# Nanobody substitutions against the cation transport regulator ChaB

Target, cation transport regulator ChaB: MPYKTNKDLPENVKNHLPKHAQDIFREAFNHAHEEYSDPSKRRDPDEELDTVCFKVAWAAVHNKYEKGEDKDWHRF

Starting nanobody, numbered sequentially along the chain: QLQLVESGGGLVQAGGSMRLSCAASRNDFIVVIGWHRQAPGKQRELVAKIVDDKTVYADSVKGRFTISRDNTKNTVYLQMNSLKVEDTAVYYCAAGLYNHADTYWGQGTQVTVSS

Here is the predicted structure of the unmutated complex.
Amino acid sequence: MPYKTNKDLPENVKNHLPKHAQDIFREAFNHAHEEYSDPSKRRDPDEELDTVCFKVAWAAVHNKYEKGEDKDWHRF
Amino acid sequence: QLQLVESGGGLVQAGGSMRLSCAASRNDFIVVIGWHRQAPGKQRELVAKIVDDKTVYADSVKGRFTISRDNTKNTVYLQMNSLKVEDTAVYYCAAGLYNHADTYWGQGTQVTVSS
Repeated sequence: MPYKTNKDLPENVKNHLPKHAQDIFREAFNHAHEEYSDPSKRRDPDEELDTVCFKVAWAAVHNKYEKGEDKDWHRF
Repeated sequence: QLQLVESGGGLVQAGGSMRLSCAASRNDFIVVIGWHRQAPGKQRELVAKIVDDKTVYADSVKGRFTISRDNTKNTVYLQMNSLKVEDTAVYYCAAGLYNHADTYWGQGTQVTVSS
């Protein structure tokens, strides 16, 4: 499990996301890290594992804050 | 720095069709991209987006609008069919990048549907 707590997250994530979004990032990253450790499960098997996991985590964050529609962060 | 430029808006009669385009100045690391709209006196609302390779639509546009993406042209499209007066709004392209918490927005393009 690459990020056991939110304190382990990269500084860019910790400094710019509220705790709830950090939870989403960490859970999505760690899940993707387990799932895509097998390169054959990746869309592009040549893409590095960490890159895949960061893409998944940031997608989850950007998606959840739009899905909540005006949840923690009002946007849009 | 990412720039998003919308085009394709204008005036159209109800029942008509229109296609919006959003050109991105670069395509690397866009993880979410899509369209929002804001009608006069209303809050901006999601219309359609692509998250990874999956599409998401607001209920009010399902079956009428189609979002698509051409990564070779750094462009996302919104095909709007069976347009209604209620679709009148400024339409904004919006993108989320990996490595960035901020959402990037275009300037908007006006779509006006007349009865």

The structures and binding outcomes described here are all computational predictions, not measurements.

## 1. Positions 98 and 100

The first mutant changes tyrosine 98 to isoleucine and histidine 100 to leucine, both in the binder's CDR3 loop, and is predicted to bind worse than the starting baseline. In the baseline, Tyr98 rests against the target's helical Phe54, Lys55 and Trp58, while binder His100 makes a backbone hydrogen bond with target His62. The mutant has no reliable bound model, and the effects of the two substitutions cannot be separated.

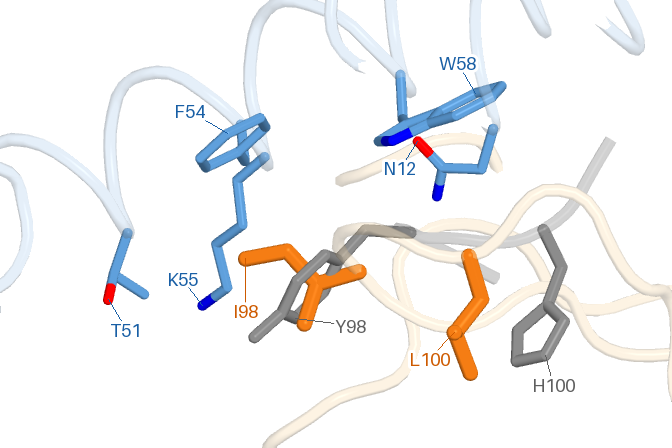
Tyrosine 98 to isoleucine and histidine 100 to leucine, with old side chains gray, new ones orange, and target Phe54, Lys55 and Trp58 blue. Throughout, dashed lines are the polar contacts of just the one model drawn; the discussion ignores those that don't recur across predictions.

## 2. Position 49

Changing lysine 49 to leucine in CDR2 worsens predicted binding. Binder Lys49 forms a salt bridge with target Glu66 and hydrogen bonds to both the side chain and backbone of target Asn63. Leucine's hydrocarbon side chain offers neither a charge nor a donor, which probably explains why the mutant cannot be placed with confidence.

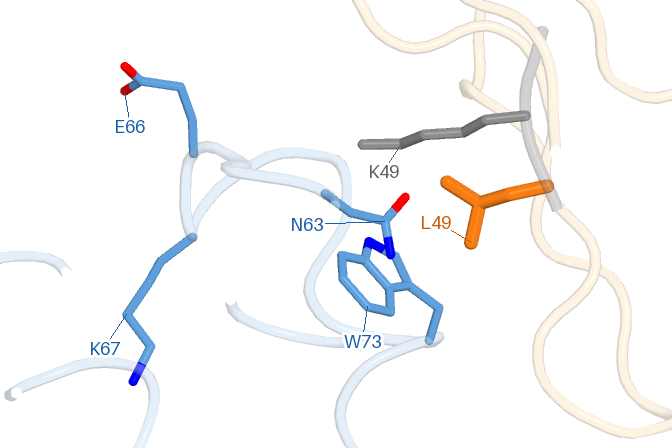
Lysine 49 to leucine, shown with target Asn63 and Glu66.

## 3. Position 99

With asparagine 99 changed to aspartate in CDR3, the nanobody is predicted to bind worse. The original amide only grazes target Asn12 and Trp58, and the mutant's docking is uncertain. Such faint contacts do not explain the loss, although the added negative charge may be costly to shield from water.

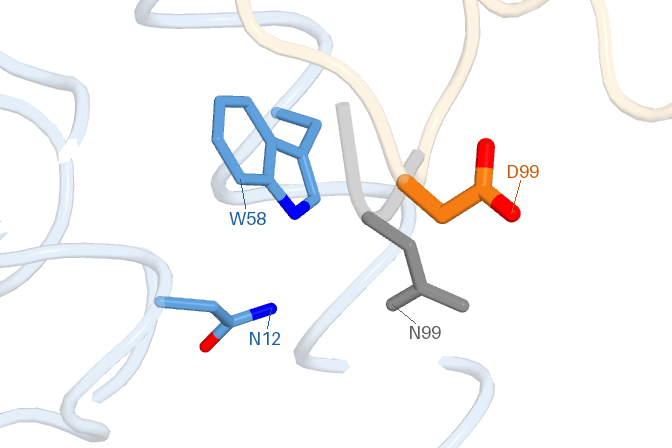
Asparagine 99 to aspartate, beside target Asn12 and Trp58.

## 4. Positions 98 and 99

A mutant combining tyrosine 98 to phenylalanine with asparagine 99 to tyrosine is predicted to bind worse. The first substitution removes the hydroxyl from the ring lying against target Phe54, Lys55 and Trp58. The second adds bulk near target Asn12 and Trp58. No dependable complex emerges, and either change could be responsible.

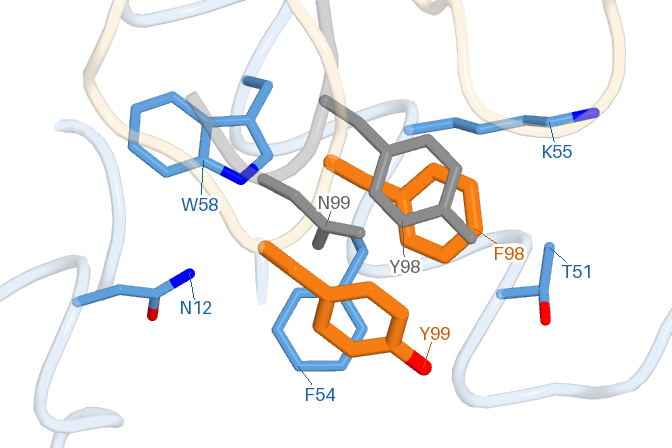
Tyrosine 98 to phenylalanine and asparagine 99 to tyrosine, with target Asn12, Phe54, Lys55 and Trp58.

## 5. Position 101

The substitution of alanine 101 to tyrosine in CDR3 leaves predicted binding about the same. Alanine contacts target His16, and the larger tyrosine also reaches target Trp58, Lys67 and Trp73. Binder Tyr98, however, loses its packing against target Trp58, so the gains and the loss may cancel. The baseline keeps alanine.

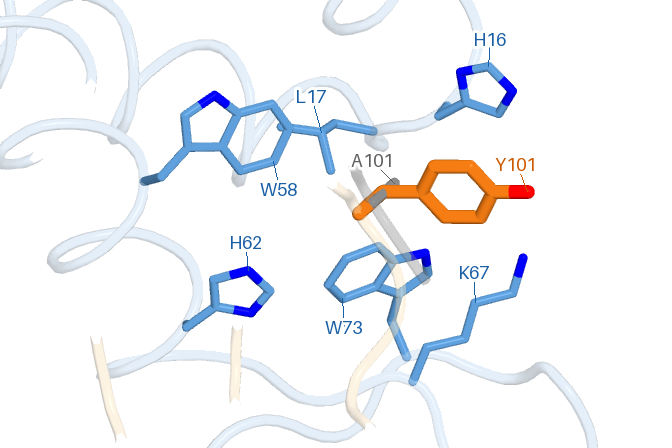
Alanine 101 to tyrosine, among target His16, Trp58, Lys67 and Trp73.

## 6. Positions 96 and 100

Two CDR3 substitutions, glycine 96 to threonine and histidine 100 to valine, together give worse predicted binding. Both original residues meet target His62, the glycine lightly and the histidine through a backbone hydrogen bond. Threonine and valine branch close to the main chain and may distort the loop, but the mutant's structure is too uncertain to confirm this.

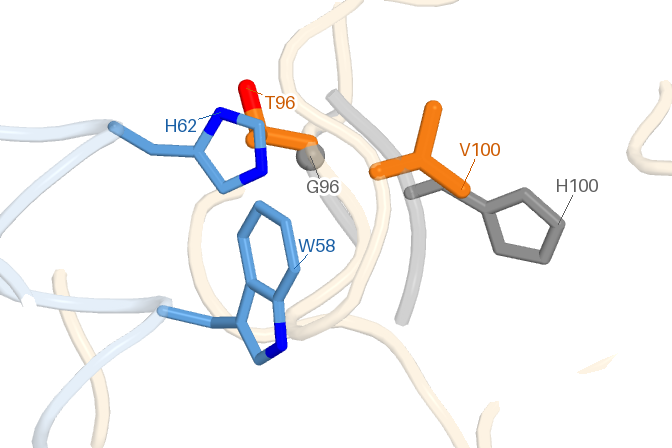
Glycine 96 to threonine and histidine 100 to valine, overlaid on the baseline pose with target Trp58 and His62.

## 7. Positions 29 and 31

This mutant changes phenylalanine 29 to glycine and valine 31 to glutamate in CDR1, and it is predicted to bind far worse. Binder Phe29 has no consistent contact with the target, whereas binder Val31 sits against target Trp58 and Ala59. A carboxylate would suit that nonpolar patch poorly, and glycine could loosen the loop. The mutant yields no trustworthy pose, and this pairing alone cannot distinguish the two explanations.

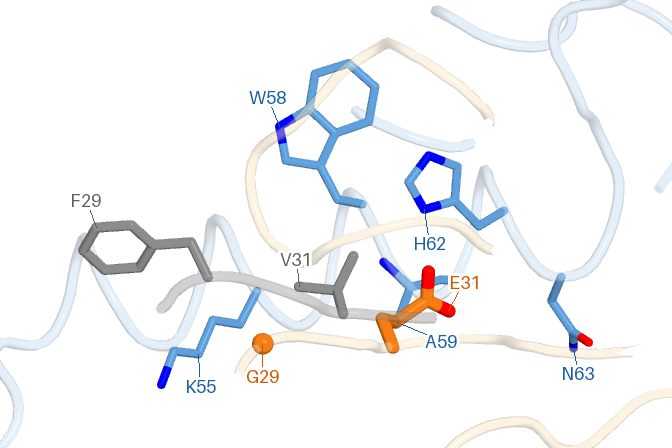
Phenylalanine 29 to glycine and valine 31 to glutamate, with target Lys55, Trp58 and Ala59.

## 8. Positions 101 and 103

Changing alanine 101 to proline and threonine 103 to asparagine in CDR3 produces a mutant predicted to bind far better, which becomes the baseline. Local contacts change little: the proline still packs against target His16, and the asparagine brushes target Glu66 as well as the His62 that threonine grazed.

The whole nanobody shifts, however. Binder Asp28 and Arg44 gain backbone hydrogen bonds with target Lys55 and Glu69, respectively, and binder His36 gains a hydrogen bond to target Glu66. In exchange, binder Lys49 gives up its bonds to target Asn63, and binder Asp53 no longer packs against target Arg43. Proline restricts the backbone and may shape CDR3 for this arrangement, though the mutant isolates neither substitution.

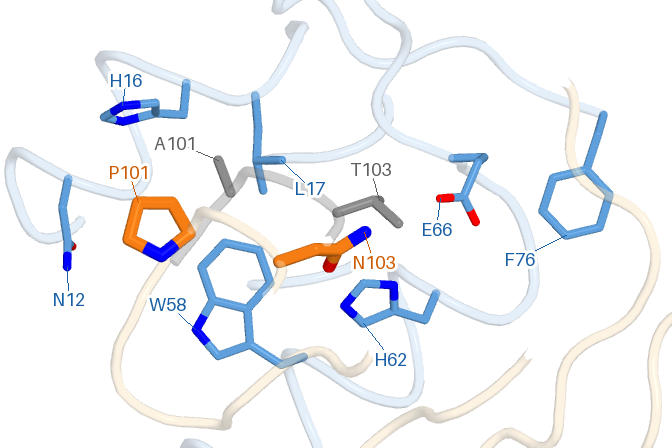
Alanine 101 to proline and threonine 103 to asparagine, with target His16, His62 and Glu66.

## 9. Position 49

On the new baseline, lysine 49 to arginine makes predicted binding far worse. The lysine now hydrogen bonds to the backbone of target His62 and Tyr65, pairs with target Glu66 and lies against target Phe76. Arginine keeps the charge, yet no convincing pose results. Its broad guanidinium group probably fits poorly where lysine's compact amine sits. Together with the leucine mutant, this suggests that both charge and shape matter.

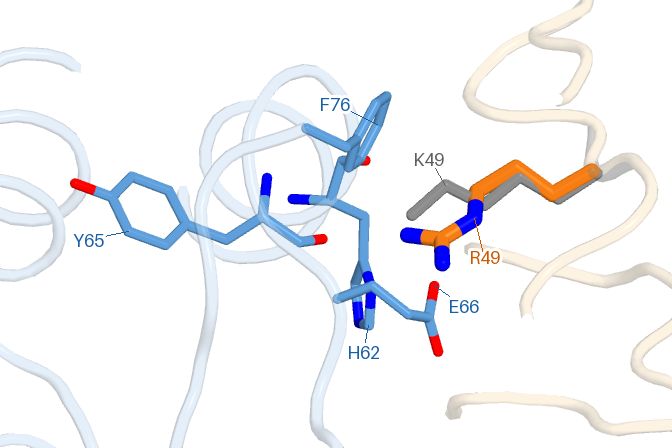
Lysine 49 to arginine, overlaid on the baseline pose with target His62, Tyr65, Glu66 and Phe76.

## 10. Position 98

The mutant carrying tyrosine 98 to glutamine is predicted to bind far worse. In the baseline, the tyrosine covers target Thr51, Phe54 and Lys55 and makes a backbone hydrogen bond with target Trp58. With glutamine, the binding orientation is unresolved. A flexible polar side chain is probably a poor replacement for a flat ring on this helical surface.

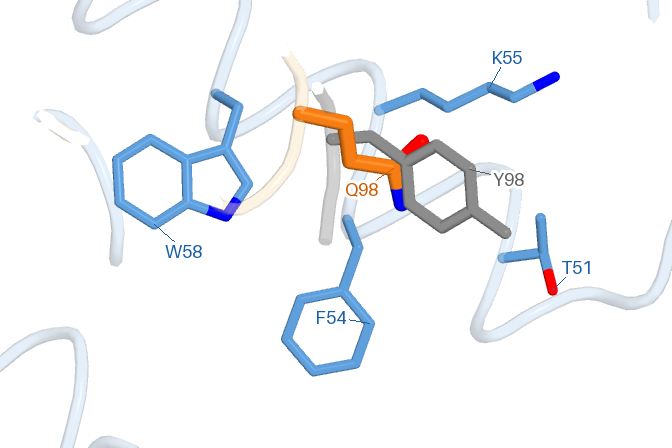
Tyrosine 98 to glutamine, facing target Thr51, Phe54, Lys55 and Trp58.

## 11. Position 32

When valine 32 is changed to tryptophan in CDR1, predicted binding is far worse. The small valine packs directly against target His62. An indole ring probably needs more room than this site offers, although there is no reliable model of the mutant in which to see a clash.

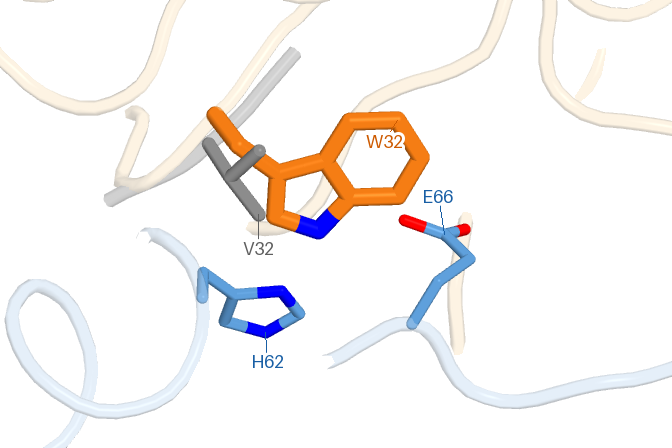
Valine 32 to tryptophan, near target His62 and Glu66.

## 12. Positions 28 and 98

Aspartate 28 to isoleucine in CDR1, paired with tyrosine 98 to threonine in CDR3, gives a mutant predicted to bind far worse. Its placement on the target is uncertain. The aspartate's hydrogen bond with target Lys55 involves the backbone, so the role of its side chain is unclear. Losing the ring against target Thr51, Phe54 and Lys55 is a plausible cause, given the glutamine result, but isoleucine may contribute.

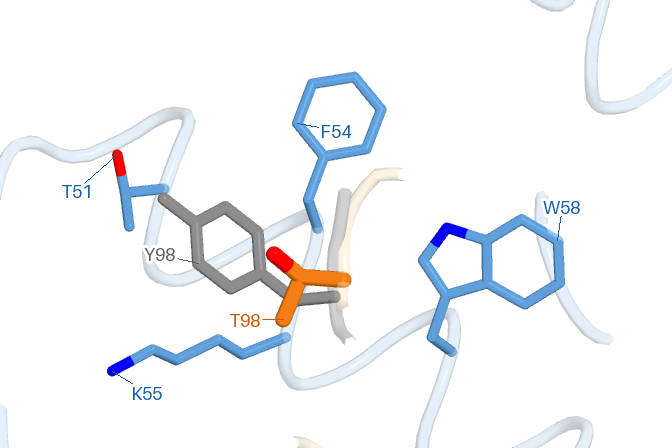
Tyrosine 98 to threonine, with target Thr51, Phe54, Lys55 and Trp58.

## 13. Positions 51 and 102

With valine 51 changed to glutamine in CDR2 and aspartate 102 to glutamine in CDR3, the nanobody is predicted to bind far worse. Binder Val51 packs against target Ala59, His62 and Asn63; its replacement keeps the Ala59 contact and hydrogen bonds to Asn63. Binder Asp102 forms a salt bridge with target Lys67, whereas its neutral replacement merely skims target His62.

The pose also moves. Some starting contacts return, including the bond from binder Lys49 to target Asn63, but the hydrogen bonds gained by binder Asp28, His36 and Arg44 in mutant 8 disappear. Either reduced packing or the missing charge pair could drive this shift.

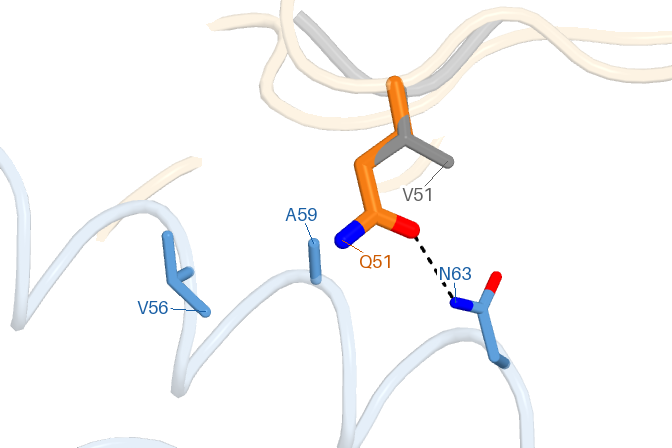
Valine 51 to glutamine, with the baseline binder overlaid on the mutant's pose beside target Val56, Ala59 and Asn63.

## 14. Position 98

Tyrosine 98 to serine leads to worse predicted binding. Serine retains contact with target Phe54 and Lys55 and the backbone hydrogen bond with target Trp58, but does not reach target Thr51. Binder Asp28 also loses its bond to target Lys55. The penalty is milder than with glutamine, so size alone does not set the order: the ring appears most suitable, but a small polar group may be easier to accommodate than a long one.

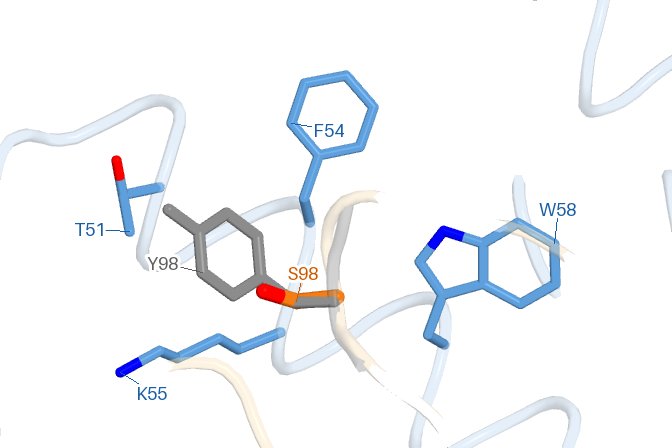
Tyrosine 98 to serine, beside target Thr51, Phe54, Lys55 and Trp58.

## 15. Position 56

The mutant with binder valine 56 changed to phenylalanine in CDR2 is predicted to bind better and becomes the baseline. Valine contacts target Phe76, while phenylalanine spans both that loop residue and the target's helical Asn63. Binder Val51 loses its own contact with Asn63, but the broader aromatic surface apparently more than compensates.

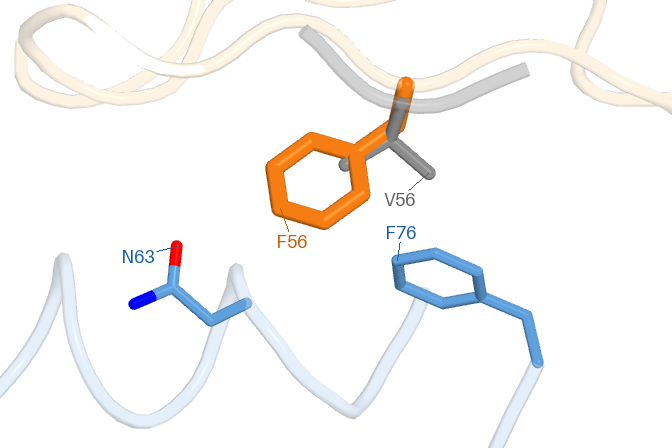
Valine 56 to phenylalanine, with target Asn63 and Phe76.

## 16. Position 100

Changing histidine 100 to glycine improves predicted binding, and the substitution is carried forward. In the current pose the histidine has no stable partner on the target, and glycine itself only brushes target Asn12 and Trp58. The gains lie on either side: binder Asn99 forms a backbone hydrogen bond with target Asn12, and binder Pro101 adds packing against target Asn12 and Trp58. Glycine's small size and backbone freedom probably let the loop settle closer, which the earlier leucine and valine would not be expected to allow.

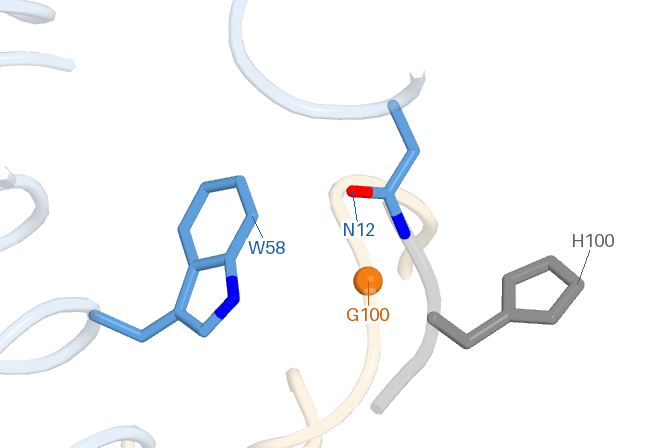
Histidine 100 to glycine, near target Asn12 and Trp58.

## 17. Position 103

Returning asparagine 103 to threonine has little effect on predicted binding, so the baseline retains asparagine. A glancing contact with target Glu66 gives way to one with target Lys67. Binder Pro101 gains a backbone hydrogen bond with that lysine but loses its packing against target Trp73. The tolerance for threonine suggests that proline supplies most of the gain in mutant 8, although the background now differs.

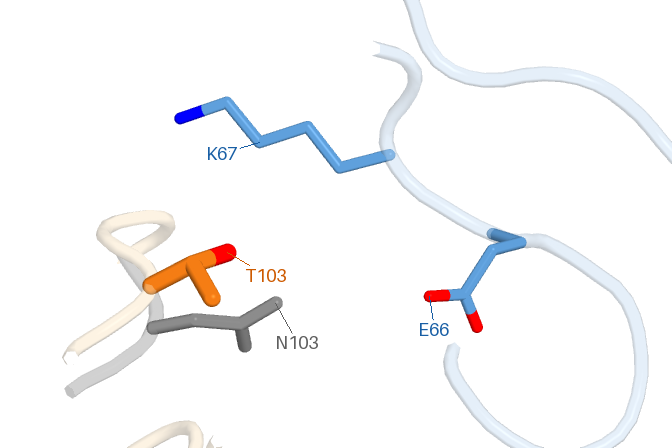
Asparagine 103 to threonine, with target Glu66 and Lys67.

## 18. Position 29

With phenylalanine 29 changed to glycine alone, the nanobody is predicted to bind about as well as the baseline, which stays unchanged. The ring makes no lasting target contact. Glycine lightly meets target Lys55, while binder Asp28 loses its backbone bond to that residue. This result points to the glutamate as the likelier problem in mutant 7, though that mutant derives from a baseline with a different pose.

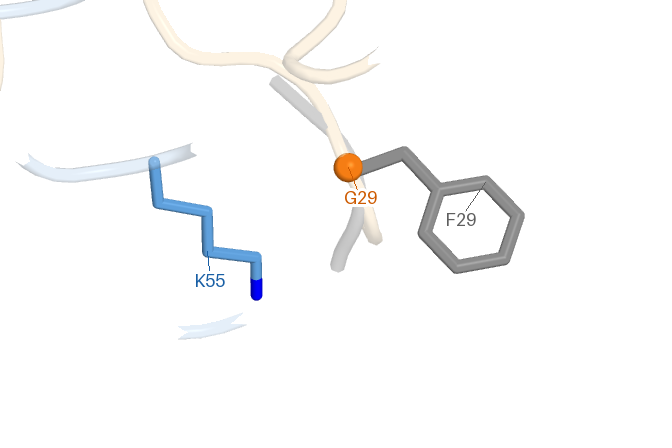
Phenylalanine 29 to glycine, beside target Lys55.

## Final design and target preferences

The best design is mutant 16, which is predicted to bind far better than the start and has a confidently modelled interface. It carries valine 56 to phenylalanine, histidine 100 to glycine, alanine 101 to proline and threonine 103 to asparagine.

Final sequence: QLQLVESGGGLVQAGGSMRLSCAASRNDFIVVIGWHRQAPGKQRELVAKIVDDKTFYADSVKGRFTISRDNTKNTVYLQMNSLKVEDTAVYYCAAGLYNGPDNYWGQGTQVTVSS

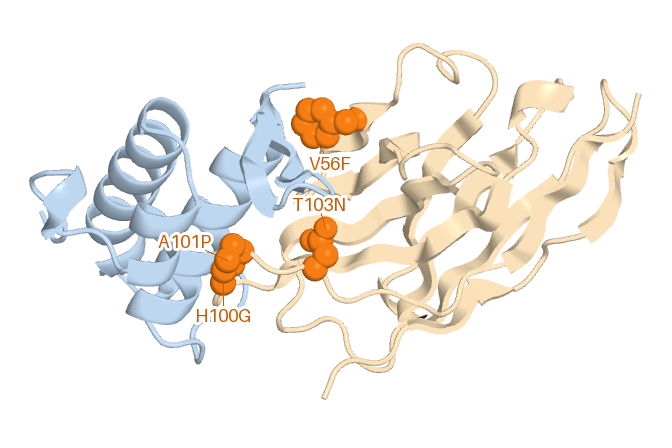
The final complex, with the target pale blue, the binder pale orange and side chains that differ from the start as orange spheres.

In CDR3, the predictions favor tyrosine at binder position 98 against target Thr51, Phe54 and Lys55, and a neutral asparagine at 99. They also favor glycine at 100 followed by proline at 101, which packs against target Asn12, His16, Trp58 and Trp73. In CDR2, they favor lysine at 49 to engage target Glu66 and the nearby backbone, and an aromatic ring at 56 across target Asn63 and Phe76. Compact valines at binder positions 31, 32 and 51 line the helical surface around target Lys55, Ala59 and His62.

Polar contacts complete the modelled interface, although none is tested alone. Binder Arg44, Asp52 and Asp102 form salt bridges with target Glu69, Arg43 and Lys67, respectively, and the binder's framework His36 hydrogen bonds to target Glu66.

Binder positions 29 and 103 tolerate the alternatives tried. The predictions disfavor replacing binder Lys49, even with arginine, removing the ring at 98, placing tryptophan at 32, and adding negative charge at 99 or, less certainly, at 31.